# A Minibinder Against a STAS/SEC14 Domain-Containing Protein

The target is a STAS/SEC14 domain-containing protein from Winogradskyella; the sequence shown may be one domain of it.

Target sequence: MRDLLTFDFCQMEIYDNHIITTINDGEHIVVEQHKVLLDVAQTYFKNSNFFYLSNRINSYSLDPKVYYQVSKIENLVGLAIISDNNKAIGNAQIEKLFYNKPYKIFSNMKEAIEWGNDIINNT

Starting binder, a minibinder of 63 residues: NPLTEREAREALRIVRTNIREDRGDPAGERSLRYLIIALIVAARGRGFHRAVRAFRRALRRLQ

Structure prediction before any mutation:
């Protein structure tokens, strides 16, 4: 782990080629929170591709319009959702419809990291 | 990627299931409301009028 960033709405673990984000329970994710990811991508991944992993262990709301802005981050090459909760998995399957890059749902983090590394190695 | 009719039907199935499972969870209910509103906009843009009516009915169940 290269860094651990704590924001008022989430925690981000920064690795050499990926980010693991955990959103706090009860949060509301809208376009304004997306600006944090943009800043992190610019700071840590300016010259390299990376993938993003959402560790969905908490209950929070997300406006799917944020995915239009997330898709504009050119060097973000994949987005994974990690959850073993059927409700959260179902919501993520709907959210996927609003994202136009590689997006996949996993029940464990190890498989998600392997998937992201495969995208990096083939991009 | 435009919404397909098959995706709209599957999304409606998921919405209906999660309405029942999100009762008493304000964050979950709020998230589902955002998803339904986005699905209404997408389905309307595609002319999926039956899907739009079904999503609107689902949205009313959260109120």

Every structure and every verdict on binding here is inferred by computation; nothing was measured.

## Leu32Phe and Leu39Ala

What happens when two leucines of the binder's helix 2 change together, Leu32 to phenylalanine and Leu39 to alanine?

The double mutant is computed to be strongly unfavorable, so the template stays as it was. Leu39 had rested against the target's Ile94 and Phe98; Ala39 only grazes Phe98. Phe32 does gain contact with Ile94, but Asn18 loses its hydrogen bond to Asn91 and Asp25 its salt bridge with Lys87. Alanine is probably too small to fill leucine's place, though the pair was not separated.

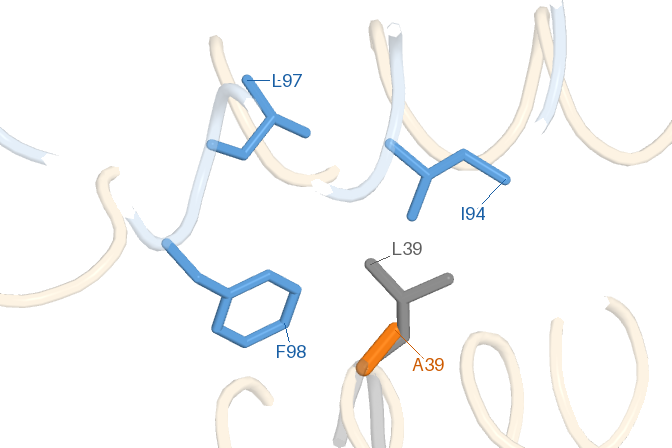
Leu39Ala, with the old side chain in gray, the new one in orange and the target's Ile94, Leu97 and Phe98 in blue. These views use one predicted model apiece and draw its polar contacts as dashes; the text follows the consensus of the predictions, so the two can differ.

## Asp22Val

Near the end of helix 1, can the binder's Asp22 give way to valine?

This replacement is computed to be unfavorable, and the template keeps its aspartate. Asp22 made a salt bridge with the target's Lys87; Val22 still touches that lysine but has no charge to offer it. The lost charge pairing is a likely reason for the result.

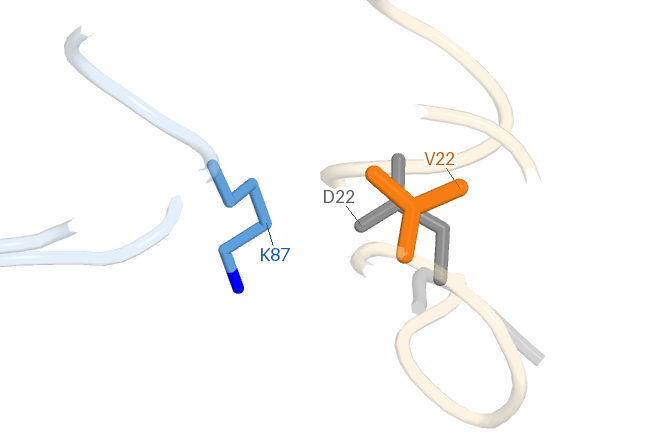
Asp22Val beside the target's Lys87.

## Leu39Phe

If alanine makes position 39 smaller, what does the larger, aromatic phenylalanine do there on its own?

Strongly unfavorable is the computed answer, and Leu39 remains. The contacts alone would not suggest it: Phe39 keeps Ile94 and Phe98, adds the target's Leu97, and the binder's Arg30 gains a hydrogen bond to Ser61. Perhaps the bulkier ring fits poorly in a space that suits leucine.

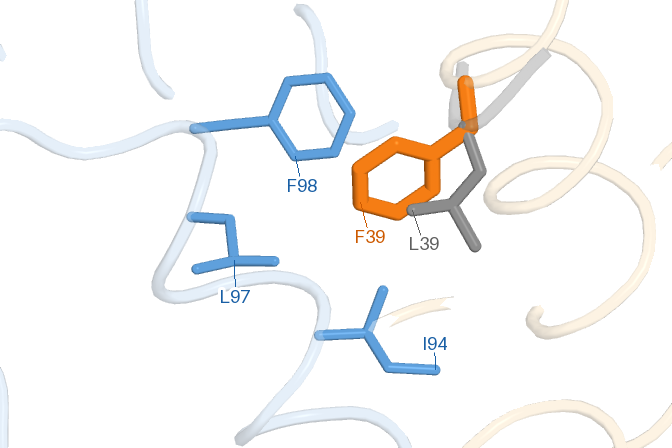
Leu39Phe with the target's Ile94, Leu97 and Phe98.

## Tyr34His and Ala42Lys

Further along helix 2, what follows from exchanging Tyr34 for histidine and Ala42 for lysine?

The mutant is computed to be neutral, neither favorable nor unfavorable, and is not carried forward. Tyr34 had leaned on the target's Asp63; His34 keeps that contact and adds a hydrogen bond to His28. Lys42 reaches Phe98, which Ala42 hardly met. These extra contacts bring no predicted gain, and nothing in them shows why.

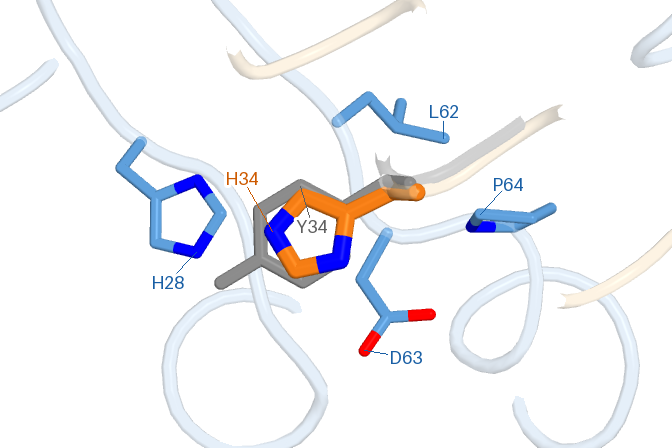
Tyr34His with the target's His28, Leu62, Asp63 and Pro64.

## Glu21Asp

Does it matter if the acid at position 21, in helix 1, is one carbon shorter?

Hardly: the replacement is computed to be neutral, and the template keeps glutamate. Glu21 lay against the target's Lys87, while Asp21 comes only lightly near it. The negative charge is preserved, which may be why the shorter side chain is tolerated.

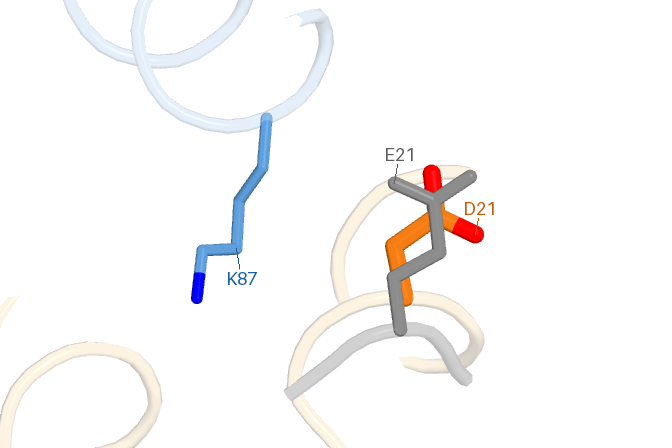
Glu21Asp near the target's Lys87.

## Glu21Ala, Asp25Val and Arg30Leu

What if three charged residues turn nonpolar at once: Glu21 in helix 1, Asp25 in the loop and Arg30 in helix 2?

The triple mutant is computed to be strongly unfavorable, and none of it is kept. In the template, Glu21 touches the target's Lys87, Asp25 hydrogen-bonds to Ser59 and forms a salt bridge with Lys87, and Arg30 covers Ser61. The mutant's placement on the target is too uncertain for its new contacts to be read. Losing two acids near a lysine plausibly hurts, but no single replacement can be blamed.

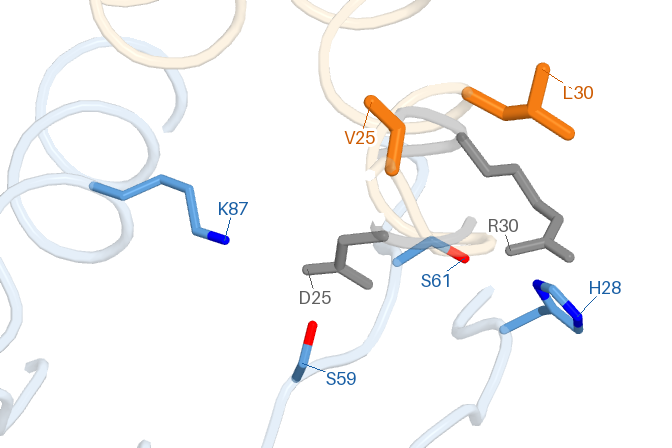
Asp25Val and Arg30Leu, laid onto the earlier design's pose, with the target's His28, Ser59, Ser61 and Lys87.

## Arg23Lys

In the loop between the helices, can one positively charged residue stand in for another, lysine for Arg23?

Yes, and the exchange is computed to be favorable, so Lys23 enters the template. Neither side chain has a steady contact with the target, and the positive charge is unchanged. The contacts therefore leave the gain unexplained.

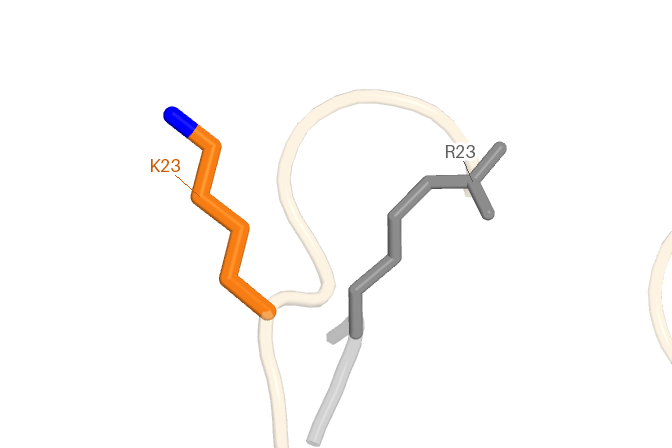
Arg23Lys, with no target residue close enough to be drawn.

## Gly28Gln

Early in helix 2, Gly28 has no side chain; what does a glutamine do in its place?

The computed effect is favorable, and Gln28 joins Lys23 in the template. Glycine had only brushed the target's Ser59 and Asn91. The glutamine side chain hydrogen-bonds to Asn91 and to the backbone of Tyr60, and it covers Lys87 and Ala88; the residue's own backbone also bonds to Asn91. Asp25 loses its salt bridge with Lys87, a cost the new polar contacts may outweigh.

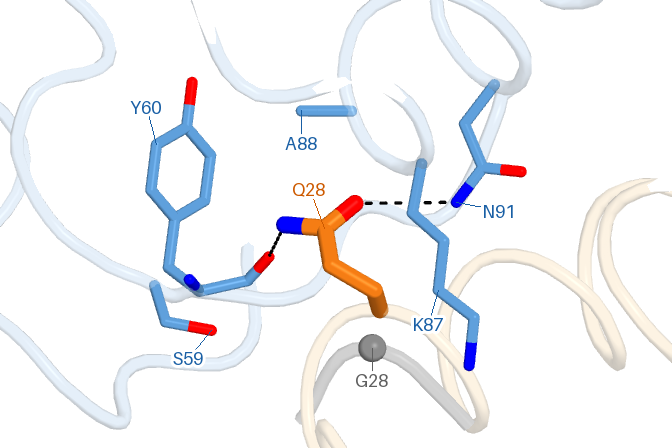
Gly28Gln with the target's Ser59, Tyr60, Lys87, Ala88 and Asn91.

## Ile14Tyr

Midway along helix 1, would tyrosine serve better than Ile14?

It is computed to be strongly unfavorable, and isoleucine stays. Ile14 nestles against the target's Gly90, Gln93 and Ile94. Tyr14 gives up Gln93 but hydrogen-bonds to Asn91, both side chain and backbone. Meanwhile the binder's Asn18 loses its bonds to Asn91 and to the backbone of Lys87, finding only the Lys87 side chain instead. The larger, polar tyrosine probably disturbs this neighbor.

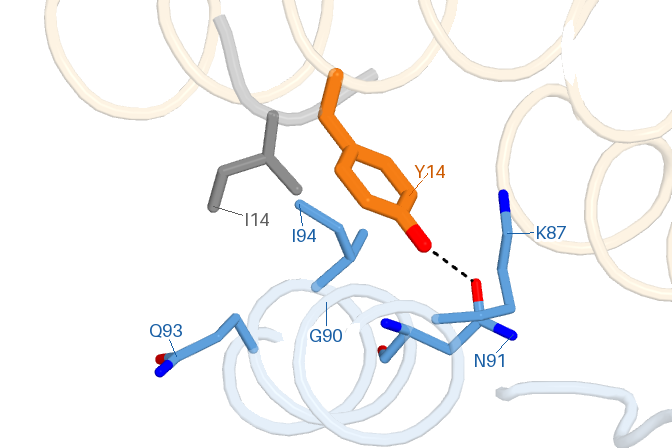
Ile14Tyr with the target's Lys87, Gly90, Asn91, Gln93 and Ile94.

## Ile14Leu, Asn18Gln and Tyr34Glu

What do three replacements do together: leucine for Ile14 and glutamine for Asn18 in helix 1, and glutamate for Tyr34 in helix 2?

As a set they are computed to be favorable, and all three enter the template. Leu14 keeps the target's Gln93 and Ile94 but leaves Gly90, which Gln18 now covers. Gln18 also retains Asn18's hydrogen bonds to Asn91 and the backbone of Lys87, as its matching amide allows. Glu34 looks less suited: it loses tyrosine's contacts with His28 and puts a negative charge near Asp63. Elsewhere, Leu35 gains Phe98 while Leu39 loses Ile94. Which replacement brings the gain is unknown.

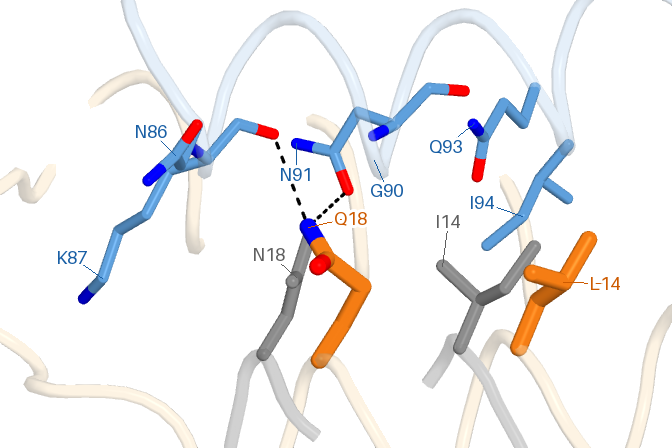
Asn18Gln and Ile14Leu with the target's Asn86, Lys87, Gly90, Asn91, Gln93 and Ile94.

## Gln28Asp

Could a shorter, negatively charged aspartate take over from Gln28?

The replacement is computed to be unfavorable, and glutamine holds its place. Asp28 gains a hydrogen bond to the target's Ser59 and still touches Lys87, and its backbone keeps the bond to Asn91. The side chain's bonds to Asn91 and the Tyr60 backbone disappear, however. Aspartate is probably too short to replace them.

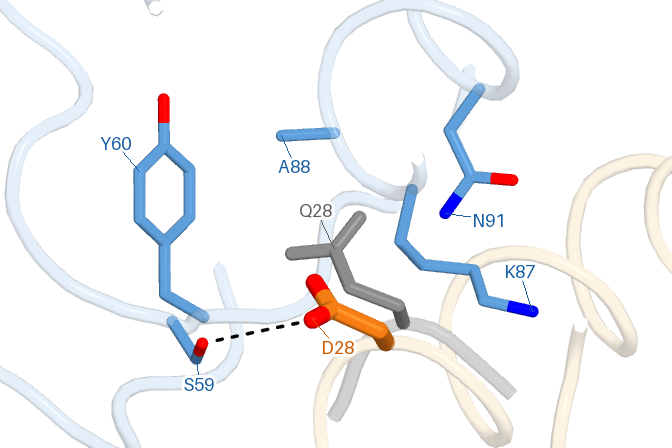
Gln28Asp with the target's Ser59, Tyr60, Lys87, Ala88 and Asn91.

## Ile19Val

Does trimming Ile19, in helix 1, to valine alter anything?

The computed result is neutral, so Ile19 stays. Neither residue steadily touches the target, and both are nonpolar and similar in size, in keeping with the small effect. The backbone of Glu21 gains a hydrogen bond to the target's Lys87, without a predicted benefit.

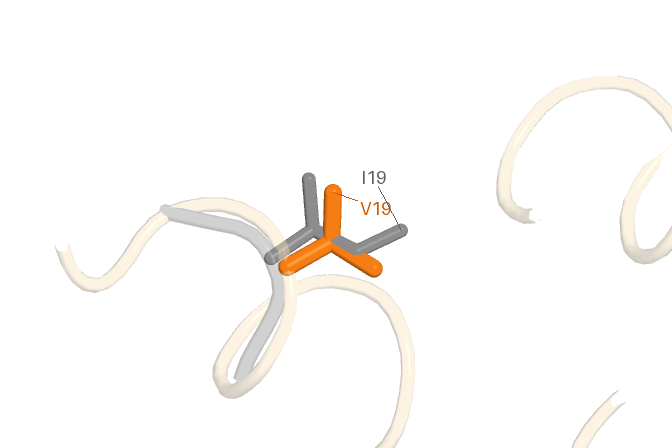
Ile19Val, with no target residue close enough to be drawn.

## Val15Thr and Gln28Glu

What if position 28 has glutamine's length but a negative charge, as glutamate, while Val15 in helix 1 becomes threonine?

This pair is computed to be unfavorable, and neither replacement is kept. Glu28 still hydrogen-bonds to the target's Asn91 through both side chain and backbone, but it loses the Tyr60 backbone and Lys87. Position 15 only skims Ile94 before and after. Glutamate lacks glutamine's neutral amide, which may matter here, though the threonine could also contribute.

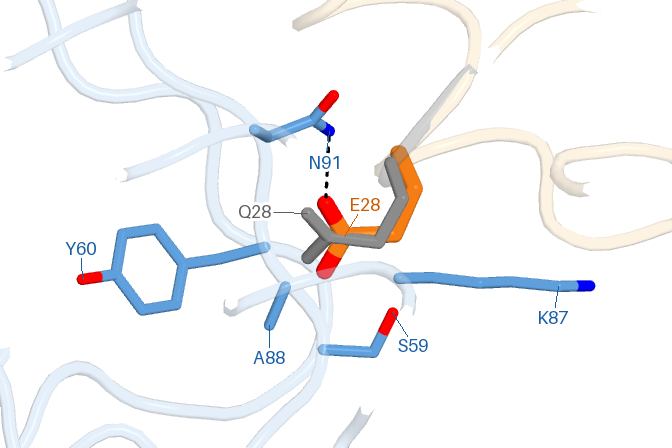
Gln28Glu with the target's Ser59, Tyr60, Lys87, Ala88 and Asn91.

## Leu35Phe

At the middle of helix 2, can phenylalanine do the work of Leu35?

About equally well: the replacement is computed to be neutral, and leucine remains. Both residues meet the target's Pro64, Glu95 and Phe98. Phe35 trades Asn91 and Ile94 for Leu62 and Tyr67, and the binder's Glu34 and Ala38 gain Pro64, while Gln28 loses its bond to the Tyr60 backbone. These gains and losses may roughly cancel.

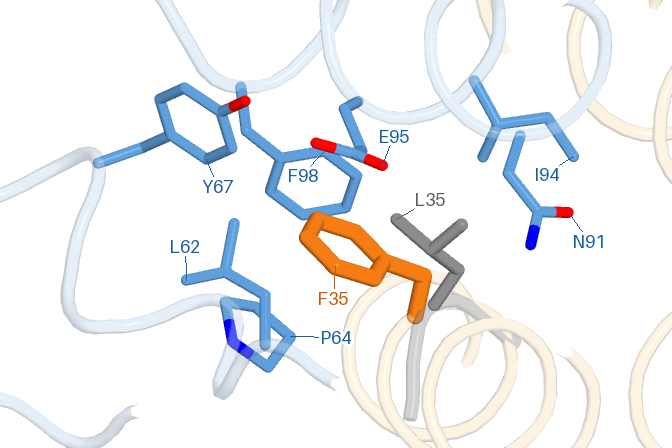
Leu35Phe with the target's Leu62, Pro64, Tyr67, Asn91, Ile94, Glu95 and Phe98.

## Ala27Gly

At the start of helix 2, how much does the single methyl group of Ala27 matter?

Enough that its removal is computed to be unfavorable; the template keeps alanine. Ala27 sits against the target's Ser59 and Tyr60, which Gly27 meets only loosely. Next door, Gln28 loses its hydrogen bond to the Tyr60 backbone. The missing methyl group likely weakens the fit.

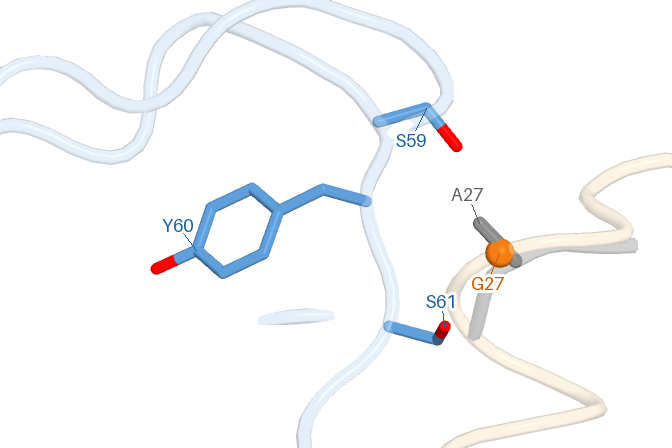
Ala27Gly with the target's Ser59, Tyr60 and Ser61.

## Ser31Glu and Ala38Gly

What comes of enlarging Ser31 to glutamate while reducing Ala38 to glycine, both in helix 2?

Together they are computed to be unfavorable, and both are dropped. Ser31 hydrogen-bonds to the backbone of the target's Leu62; Glu31 bonds to Ser59 instead, and Ala27 loses its own contact there. Gly38 gives up Phe98 for a faint touch of Pro64. The larger, charged glutamate may suit its site poorly, but the pair does not show which replacement is at fault.

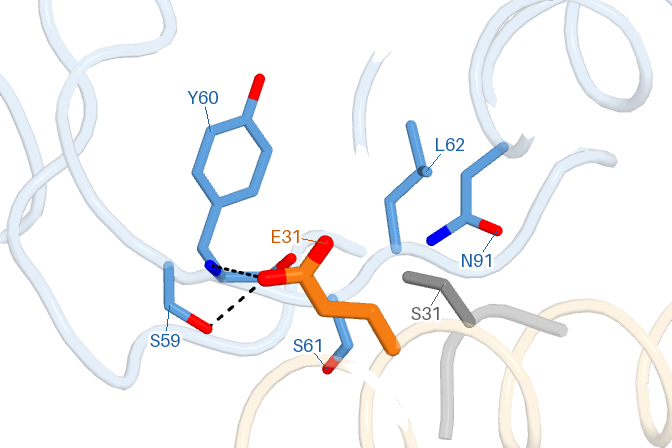
Ser31Glu with the target's Ser59, Tyr60, Ser61, Leu62 and Asn91.

## Ala38Phe

And if position 38 grows instead, from alanine to phenylalanine?

That, too, is computed to be unfavorable, and Ala38 stays. Alanine touches only the target's Phe98, whereas Phe38 meets Pro64, Lys65 and Tyr68 as well. More contact does not mean a better prediction here; the large ring may be difficult to accommodate.

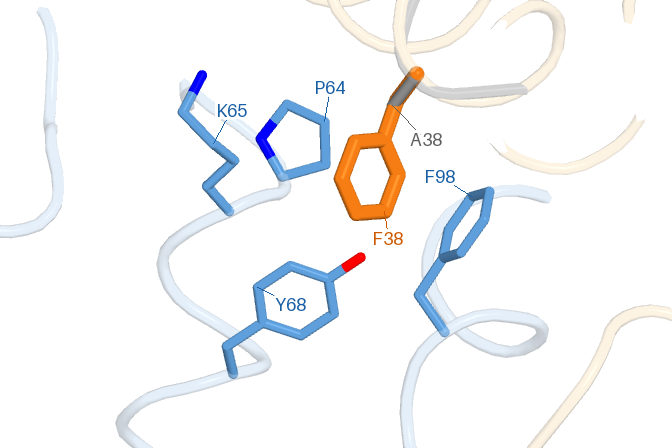
Ala38Phe with the target's Pro64, Lys65, Tyr68 and Phe98.

## Asp22Val and Ala38Gly

How do two replacements already seen, valine for Asp22 and glycine for Ala38, behave together in the current template?

The pair is computed to be favorable, and both are carried forward. Asp22 now barely meets the target's Lys87, without the salt bridge it had in the starting design, so valine has less to lose. Gly38 loosens the contact with Phe98. Elsewhere, the backbone of Lys23 bonds to Lys87, Gln28 adds a bond to Ser59, and Glu34 touches Asp63. The contributions of the two replacements remain unseparated.

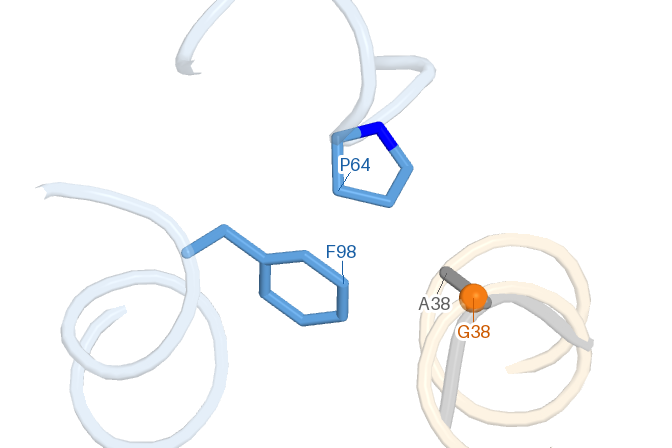
Ala38Gly with the target's Pro64 and Phe98.

## The resulting design

This last mutant is the overall best, computed to be strongly favorable relative to the starting design. It carries Ile14Leu, Asn18Gln, Asp22Val, Arg23Lys, Gly28Gln, Tyr34Glu and Ala38Gly.

Final binder: NPLTEREAREALRLVRTQIREVKGDPAQERSLRELIIGLIVAARGRGFHRAVRAFRRALRRLQ

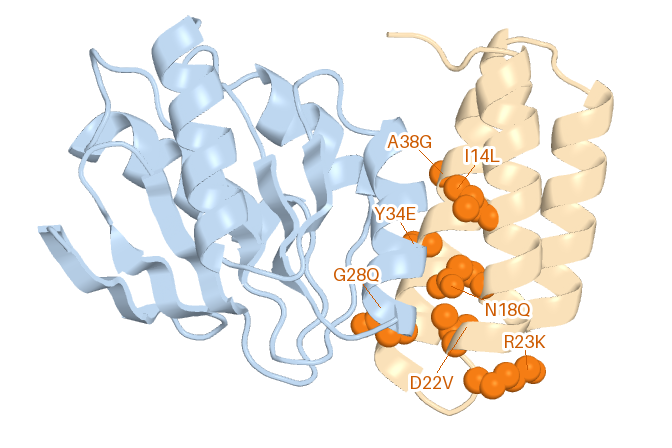
The whole final complex, with the target in pale blue, the binder in pale orange and the side chains that differ from the start as orange spheres.

## What this target is predicted to want

The predictions favor aliphatic side chains against the target's Ile94 and Phe98. Leucine is the best residue tried at position 39, where phenylalanine fares badly alone and alanine fares badly alongside Leu32Phe. Position 14 takes isoleucine or leucine but not tyrosine; position 35 accepts leucine or phenylalanine.

Around Asn91 and the Tyr60 backbone, they favor a neutral amide. Glutamine at 28 outranks glycine and aspartate, and also glutamate, though that came with Val15Thr. Gln18 keeps similar bonds, but its own share in the gain is unproven.

Small residues suit the closer spots: alanine rather than glycine at 27, and glycine or alanine rather than phenylalanine at 38. Serine at 31 looks sensible, with the doubt that its only alternative was tested in a pair.

Near Lys87, acids at 21 and 25 are worth keeping, although only a triple replacement removed them. Position 22 depends on its surroundings: valine is unfavorable where aspartate forms a salt bridge, yet belongs to a favorable pair where it does not. Position 34 appears permissive.

What to avoid, then, is an acid at 28, bulky rings at 38 and 39, and the assumption that more contacts always mean stronger predicted binding.